# Side-chain recognition between a minibinder and a heme NO-binding domain

The target is a heme NO-binding domain-containing protein from a Bdellovibrionales bacterium.

Target sequence: MKGEIFNLFECFISESFGDETFESILDSAQPELSTQEPFIGPGTYPDQDFFSIVKAAINHTGLPLEKAAFLFGKYCFPHLGRKIPGYLNQFSHPKDFLLTLDKVIHVEVRKVFKNAEPPEFSYEDPGPNELIMIYRSKRKLYAFAEGLIQGVAEHFQTSITIQRTIIDMEEGQCIFHLKFGTSNEEDGV

Starting binder sequence: NNFSKIERMAIVFRLHPYLMFDGPDELSFAVYAGDVDATARAMRKEGFSEDTVDVVRDWLEARQ

The two are predicted to dock like this:
Amino acid sequence: MKGEIFNLFECFISESFGDETFESILDSAQPELSTQEPFIGPGTYPDQDFFSIVKAAINHTGLPLEKAAFLFGKYCFPHLGRKIPGYLNQFSHPKDFLLTLDKVIHVEVRKVFKNAEPPEFSYEDPGPNELIMIYRSKRKLYAFAEGLIQGVAEHFQTSITIQRTIIDMEEGQCIFHLKFGTSNEEDGV
Amino acid sequence: NNFSKIERMAIVFRLHPYLMFDGPDELSFAVYAGDVDATARAMRKEGFSEDTVDVVRDWLEARQ
Repeated sequence: MKGEIFNLFECFISESFGDETFESILDSAQPELSTQEPFIGPGTYPDQDFFSIVKAAINHTGLPLEKAAFLFGKYCFPHLGRKIPGYLNQFSHPKDFLLTLDKVIHVEVRKVFKNAEPPEFSYEDPGPNELIMIYRSKRKLYAFAEGLIQGVAEHFQTSITIQRTIIDMEEGQCIFHLKFGTSNEEDGV
Repeated sequence: NNFSKIERMAIVFRLHPYLMFDGPDELSFAVYAGDVDATARAMRKEGFSEDTVDVVRDWLEARQ
């Protein structure tokens, strides 16, 4: 994994529980870490080092793994949005953003990154306040993906209810059924 | 080029998850440094089209 993921996880834990808690987590994981230097954003580090830090975080905070992954996904979304200022502002509703997200990437990213297995989305549009997303991922990071979707909901100030249905546990395939609410700024009345 | 403004922004947005998880070090270090020419060279090594390379170059230049 890239050092950027390690640094984002540090920021997530430090903002949620304080800097001293993350330092204690890192000290607890240290005997299992192969990395002795600070994690540099573009650098690549063993996945096992990241998982050791996450395991120590779960033990220190009492968060279940699925909840930690969800909250971390929600934390990560605004960081992705800040990389391209003004992109999210091209859309007025989360559904419009999500529908266009996958179109361009199939041609360029999948062709080039054939050895990397990026998450895939396909979608069905059953109505104006719903979206069905068929999610496929080798890493099976369903709770992290749900967290990212809730980060989208927060950005657009529009509630999203997510129902997850596992289709194929071996292939990492599930369905997210999204239901969109009214904007929080409009009172809903 | 062959991409609309929204498509150009979507390309850059989708590249970040790759760089965060599985991107090659040469590319990731070049992007992180804001090195436009090194990023273009690394992207060509990865087999990105010239249209996609151009999108990322323009994005990096706009951040300067």

All structures and outcomes described here are computed predictions, not experimental measurements.

## The first helix and its neighbouring loops

The design F3K/I6E/V12N/E46D is expected to reduce affinity relative to the starting binder, which serves as the template. In the template, Phe3, Ile6 and Val12 lie against the target's Val104, Phe91 and Ile84, respectively, while Glu46 only grazes its Val112. The new design cannot be placed reliably on the target. Putting charged or polar groups against nonpolar partners is a likely cause, though no single replacement can be blamed.

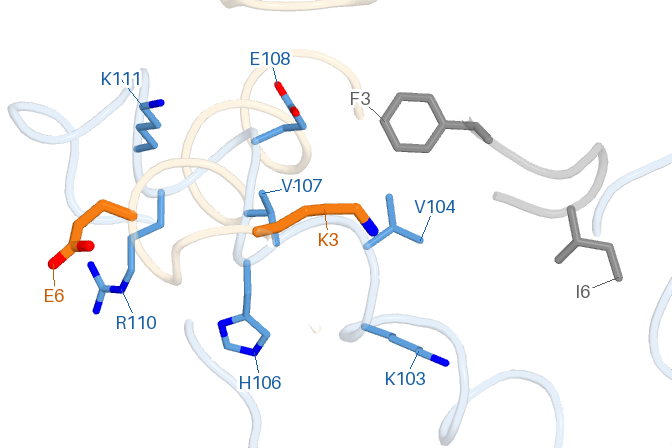
I6E and F3K, overlaid on the template's pose near target Lys103, Val104 and His106, with old side chains gray, new ones orange and target residues blue. The close-ups each come from a single predicted structure, whose polar contacts are dashed; the text follows the consensus of the predictions, so the two can differ.

With M9R/Y18K, affinity is expected to fall sharply. Both positions are in the binder's first helix, where Met9 meets target Ile84 and Tyr87, and Tyr18 meets target Phe113. No dependable binding arrangement emerges, perhaps because these hydrophobic surfaces offer little compensation for stripping water from a positive charge.

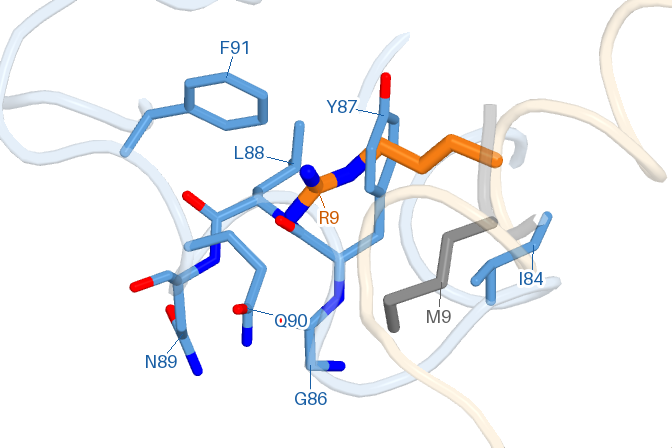
M9R, overlaid on the template's pose beside target Ile84, Tyr87 and Phe91.

F21H alone is expected to reduce affinity. The binder's Phe21, at the end of the same helix, rests against target Ile5, and with histidine there the position of the binder becomes uncertain. Histidine is also aromatic but is smaller and more polar, which suggests that the site favors a substantial nonpolar ring.

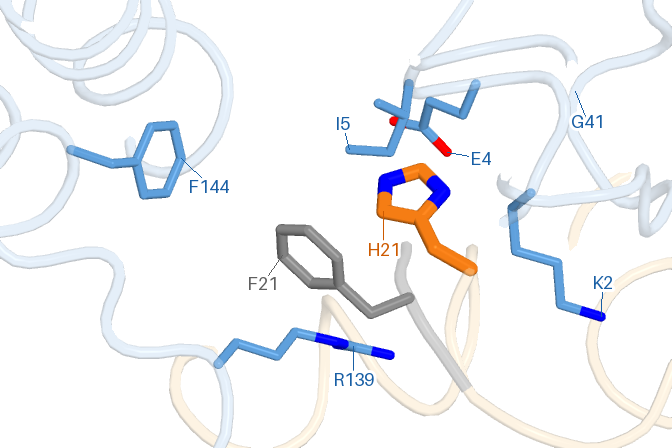
F21H, overlaid on the template's pose near target Lys2, Ile5 and Phe144.

A large loss of affinity is predicted for F3Y/H16Y/P24Y/S28R. In the template, Phe3 touches target Val104, His16 lies along target Lys83, and Pro24 brushes target Lys2. Ser28, in the second helix, hydrogen-bonds to that lysine and contacts target Pro42. The new complex is too uncertain to interpret, but every replacement adds bulk, and Arg28 could put a positive charge beside Lys2.

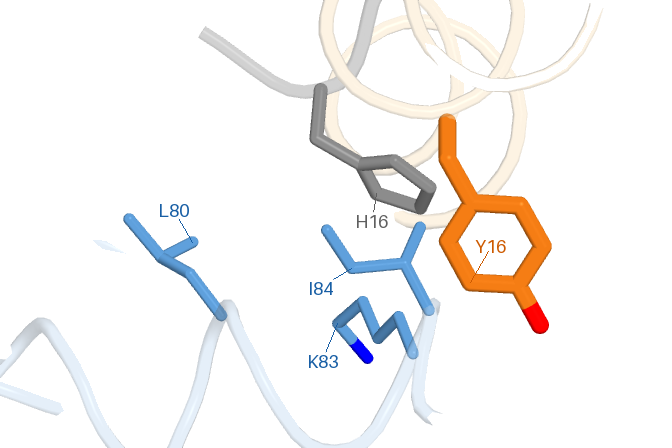
H16Y with target Leu80, Lys83 and Ile84.

Y18L is expected to leave affinity essentially unchanged. Leucine keeps the tyrosine's contact with target Phe113 and also reaches target Val109 and Pro118. Elsewhere, the binder's Pro17 meets target Leu80, while its Phe21 and Ser49 gain backbone hydrogen bonds. These additions bring no clear benefit, and the template keeps Tyr18, although an aromatic ring appears dispensable here.

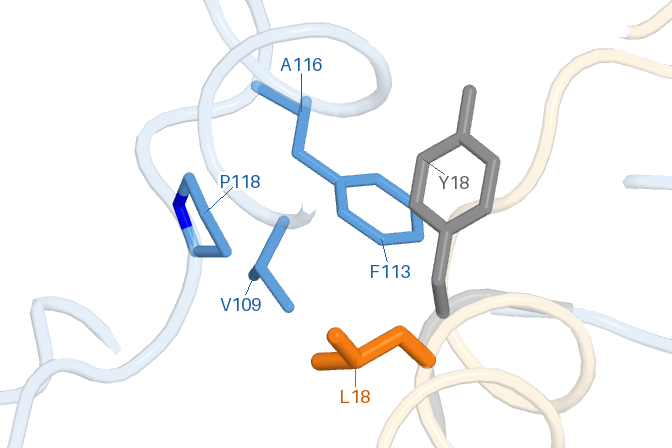
Y18L among target Val109, Phe113, Ala116 and Pro118.

## The loop around position 47 and the middle of the first helix

G47S is expected to enhance affinity, and this design becomes the template. In a binder loop, Gly47 skims target Val112, whereas Ser47 skims target Lys111. Farther away, the binder's Ala10 gains contact with target Val104. The contacts do not readily explain the gain; serine may help by restricting a flexible backbone.

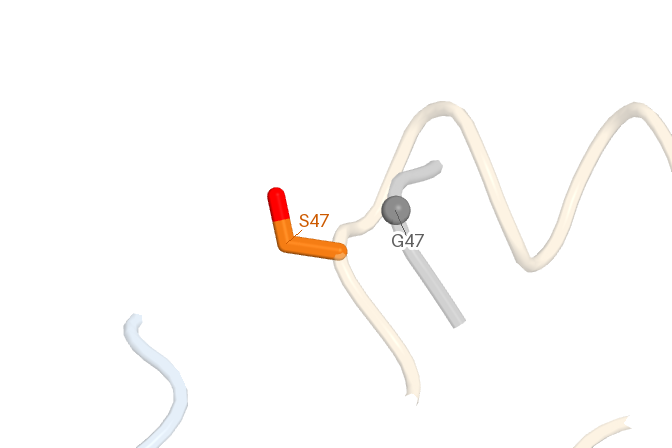
G47S, with no target residue close enough to be drawn.

For A10Y/P17I/G23I/F48E, the prediction is a steep drop in affinity. The template's Ala10 sits against target Tyr87 and Val104, and its Pro17 against Leu80. Gly23 makes a backbone hydrogen bond to target Lys2, and Phe48 lightly touches target Glu108 and Lys111. The design yields no trustworthy placement. Crowding at positions 10 and 23 or repulsion between Glu48 and Glu108 could each contribute.

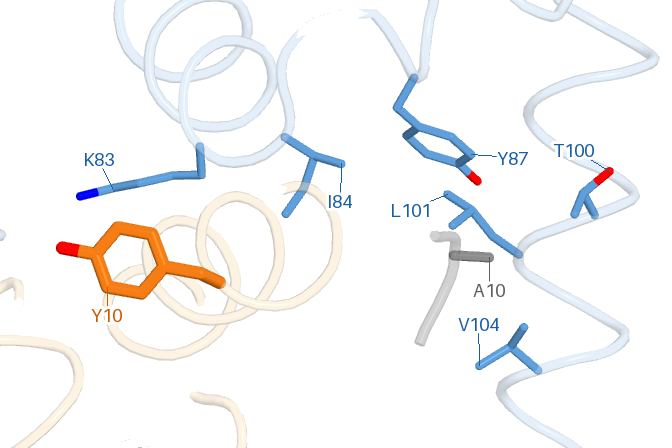
A10Y, overlaid on the template's pose near target Tyr87, Thr100, Leu101 and Val104.

P17F/Y32D is expected to enhance affinity, and both replacements enter the template. Where Pro17 reaches only target Leu80, Phe17 also reaches Pro119 and Leu148. In the second helix, Asp32 retains the tyrosine's contact with target Pro42. The binder's Arg14 and His16 gain contacts with target Val109 and Ile84, respectively, while Met20 loses a backbone hydrogen bond to target Lys2. Fuller occupation of a hydrophobic site by Phe17 is an attractive explanation, but neither replacement is tested alone.

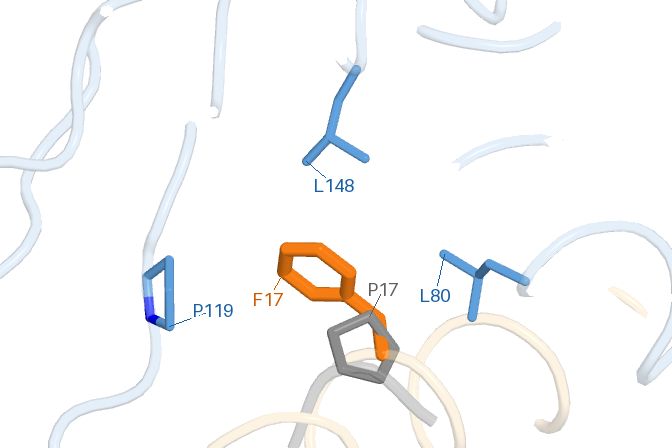
P17F with target Leu80, Pro119 and Leu148.

Little change in affinity is expected from E7Q, and the template stays as it is. Glutamine lies against target Val104 just as glutamate does. The binder's Ile6 gains contact with target Thr100, while Arg14 loses Val109. The negative charge at this first-helix position seems to matter little.

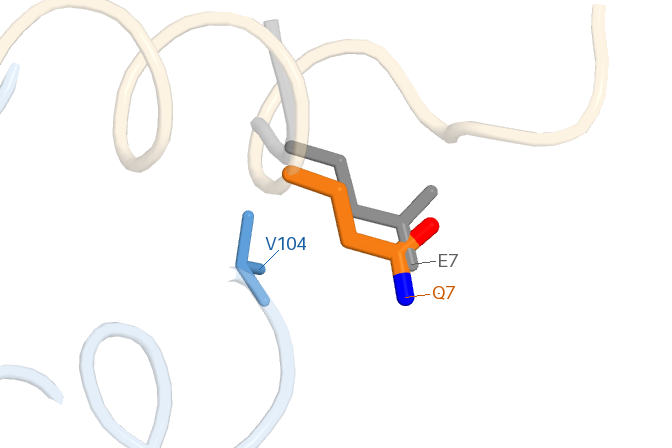
E7Q beside target Val104.

## Positions 15 to 21 and the contact with target Lys83

L15A/Y18F/F21Y/E46A is expected to reduce affinity greatly. Position 15 has no persistent target contact before or after, and position 46 remains marginal. Phe18 exchanges the tyrosine's target partners, Phe113, Ala116 and Pro118, for Val112. Tyr21 meets target Pro119 but loses Ile5, Phe144 and the backbone hydrogen bond to Lys2. Its hydroxyl may fit poorly in this nonpolar site, consistent with F21H, although the other replacements could share the blame.

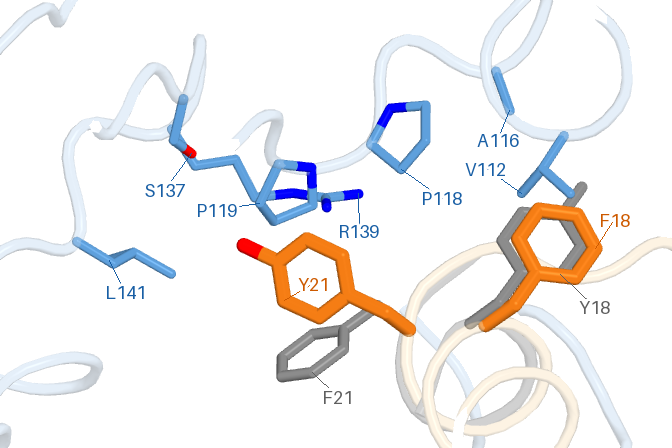
F21Y and Y18F near target Val112, Pro118, Pro119 and Arg139.

On its own, L15K is predicted to cause a large reduction in affinity. Leu15 makes no lasting contact with the target, whereas Lys15 forms a salt bridge with target Glu108, so the contacts do not account for the loss. Leucine may support the binder's own fold, a role that alanine could also fill poorly. An added ion pair does not by itself make a better design.

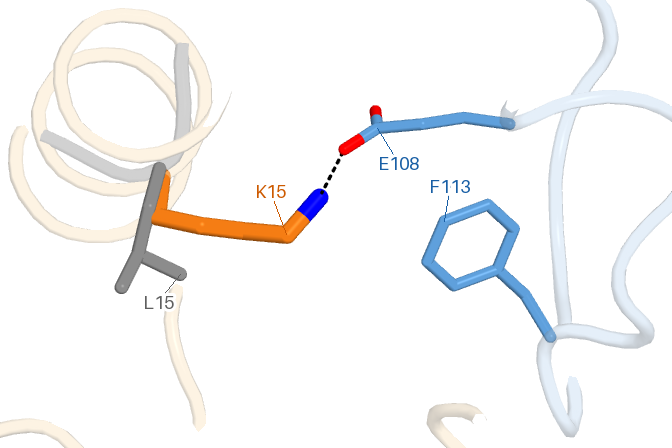
L15K with target Glu108 and Phe113.

E7Q/H16Q/F48Y/W59Y is expected to enhance affinity and supplies the new template. Gln7 no longer holds target Val104, while Gln16 preserves the histidine's contacts with target Lys83 and Ile84. Tyr48 gives up the phenylalanine's close fit against target Val112 and Phe113, keeping only glancing contacts in that area. In the fourth helix, Tyr59 retains contact with Ile84 and hydrogen-bonds to the Lys83 backbone, a bond that Trp59 makes in the starting binder but not in the preceding template. Elsewhere, the binder's Ile6 gains target Thr100 and Met9 loses Ile84. The restored bond may help, but the credit cannot be divided, beyond noting that E7Q alone is neutral.

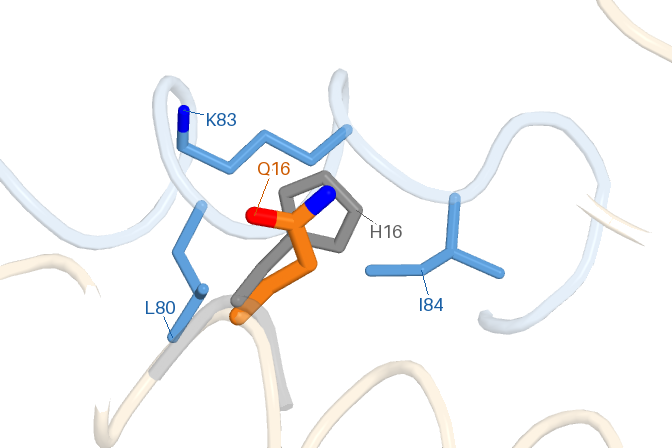
H16Q beside target Leu80, Lys83 and Ile84.

## Contacts around target Thr100, Val112 and Lys2

Affinity is expected to decline steeply with Q7R/A10M/L15A/Y48F. Arg7 just reaches target His106, Ala15 stays clear of the target, and Phe48 regains close contact with target Val112. Met10 extends the alanine's contact with target Thr100 to Tyr87 and Lys103, but the binder's Ile6 loses both Phe91 and Thr100. The longer side chain may displace this end of the helix, and losing Leu15 is another possible cause.

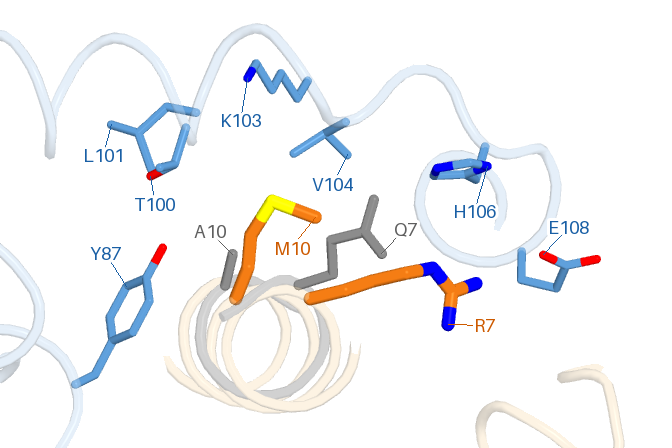
A10M and Q7R near target Tyr87, Thr100, Lys103 and His106.

V12I/D22N is expected to reduce affinity. Ile12 contacts target Ile84 as valine does. In the loop after the first helix, however, Asn22 lacks the aspartate's salt bridge with target Arg139 and only brushes that residue, Lys2 and Glu120. The binder's Phe21 also loses its backbone bond to Lys2. Removal of the charge is the more evident explanation, though it is not isolated.

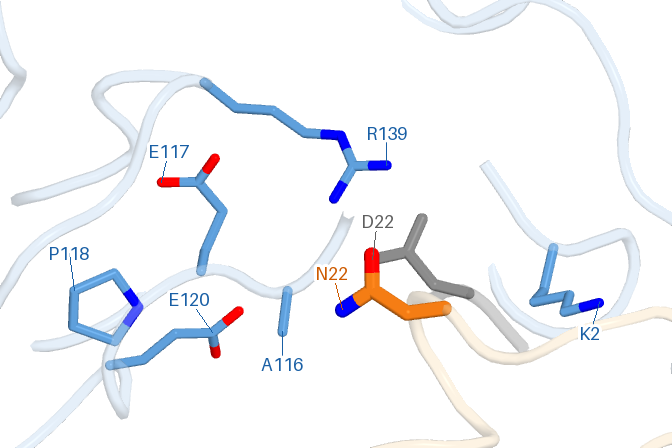
D22N near target Lys2, Glu120 and Arg139.

Lower affinity is also expected for V31F/Y48F. Neither side chain at position 31, in the second helix, engages the target steadily. Phe48 settles against target Val112, and the binder's Met9 and Arg14 gain target Ile84 and Phe121, respectively, but Phe21 again loses its bond to Lys2. The larger ring at position 31 might disturb the binder's fold, or Tyr48 might be preferable; the contacts do not settle the matter.

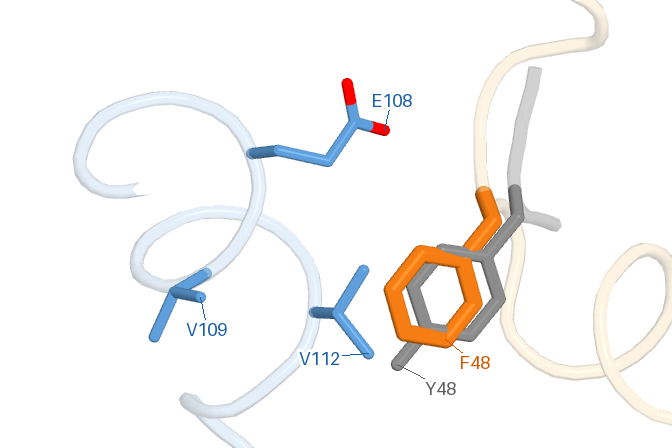
Y48F with target Glu108, Val109 and Val112.

M9I/F21M is expected to reduce affinity. Ile9 keeps the methionine's contact with target Tyr87 and adds Gln90. Met21 still meets target Ile5 and Phe144 but lacks the backbone bond to Lys2. The binder's Gln16 loses target Ile84, while Tyr48 gains Val112 and Thr52 hydrogen-bonds to Glu108. A flexible chain may position the backbone less well than the ring of Phe21, although Ile9 could also contribute.

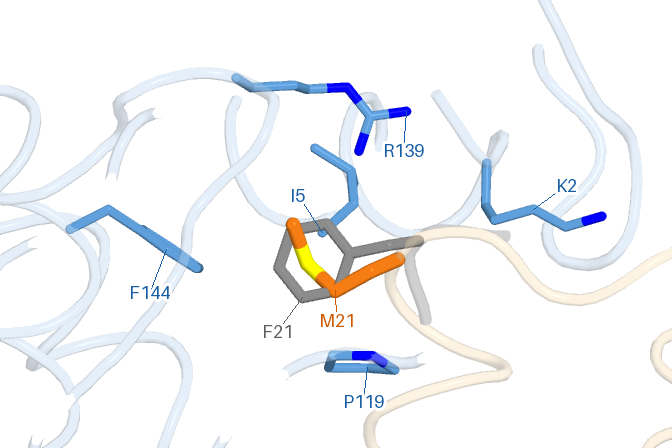
F21M near target Lys2, Ile5 and Phe144.

## The assembled interface

The best design carries E7Q/H16Q/P17F/Y32D/G47S/F48Y/W59Y. It is expected to have much higher affinity than the starting binder, and its interface is modelled with confidence.

Final binder sequence: NNFSKIQRMAIVFRLQFYLMFDGPDELSFAVDAGDVDATARAMRKESYSEDTVDVVRDYLEARQ

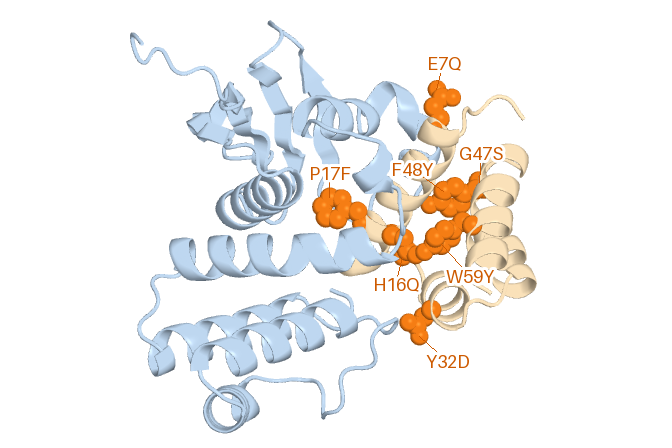
The whole final complex, with the target pale blue, the binder pale orange and side chains that differ from the start shown as orange spheres.

The predictions favor a hydrophobic face on the binder's first helix. Phe13, never replaced, lies among target Phe77, Leu80, Ile84, Tyr87, Phe97 and Leu101. Phe17 reaches target Leu80, Pro119, Phe121 and Leu148, and Phe21 meets Ile5 and Phe144. Nonpolar side chains at binder positions 6, 9 and 12 and a small one at 10 complete this face, while position 18 accepts tyrosine or leucine.

Polar contacts border it. The binder's Asp22 pairs with target Arg139, and Asp25 with Lys2, which also hydrogen-bonds to Ser28 and the backbones of Phe21 and Gly23. The binder's Arg14 bonds to the backbone of target Leu101, and Tyr59 and Arg63 to that of Lys83. Away from these contacts, the models prefer serine to glycine at position 47.

The predictions disfavor histidine at binder position 21 and lysine in place of Leu15, even though that leucine makes no steady target contact. With less certainty, because the evidence comes from combined replacements, they also argue against new charges on the hydrophobic face, bulk at position 10, other substitutes for Phe21 and loss of the charge on Asp22.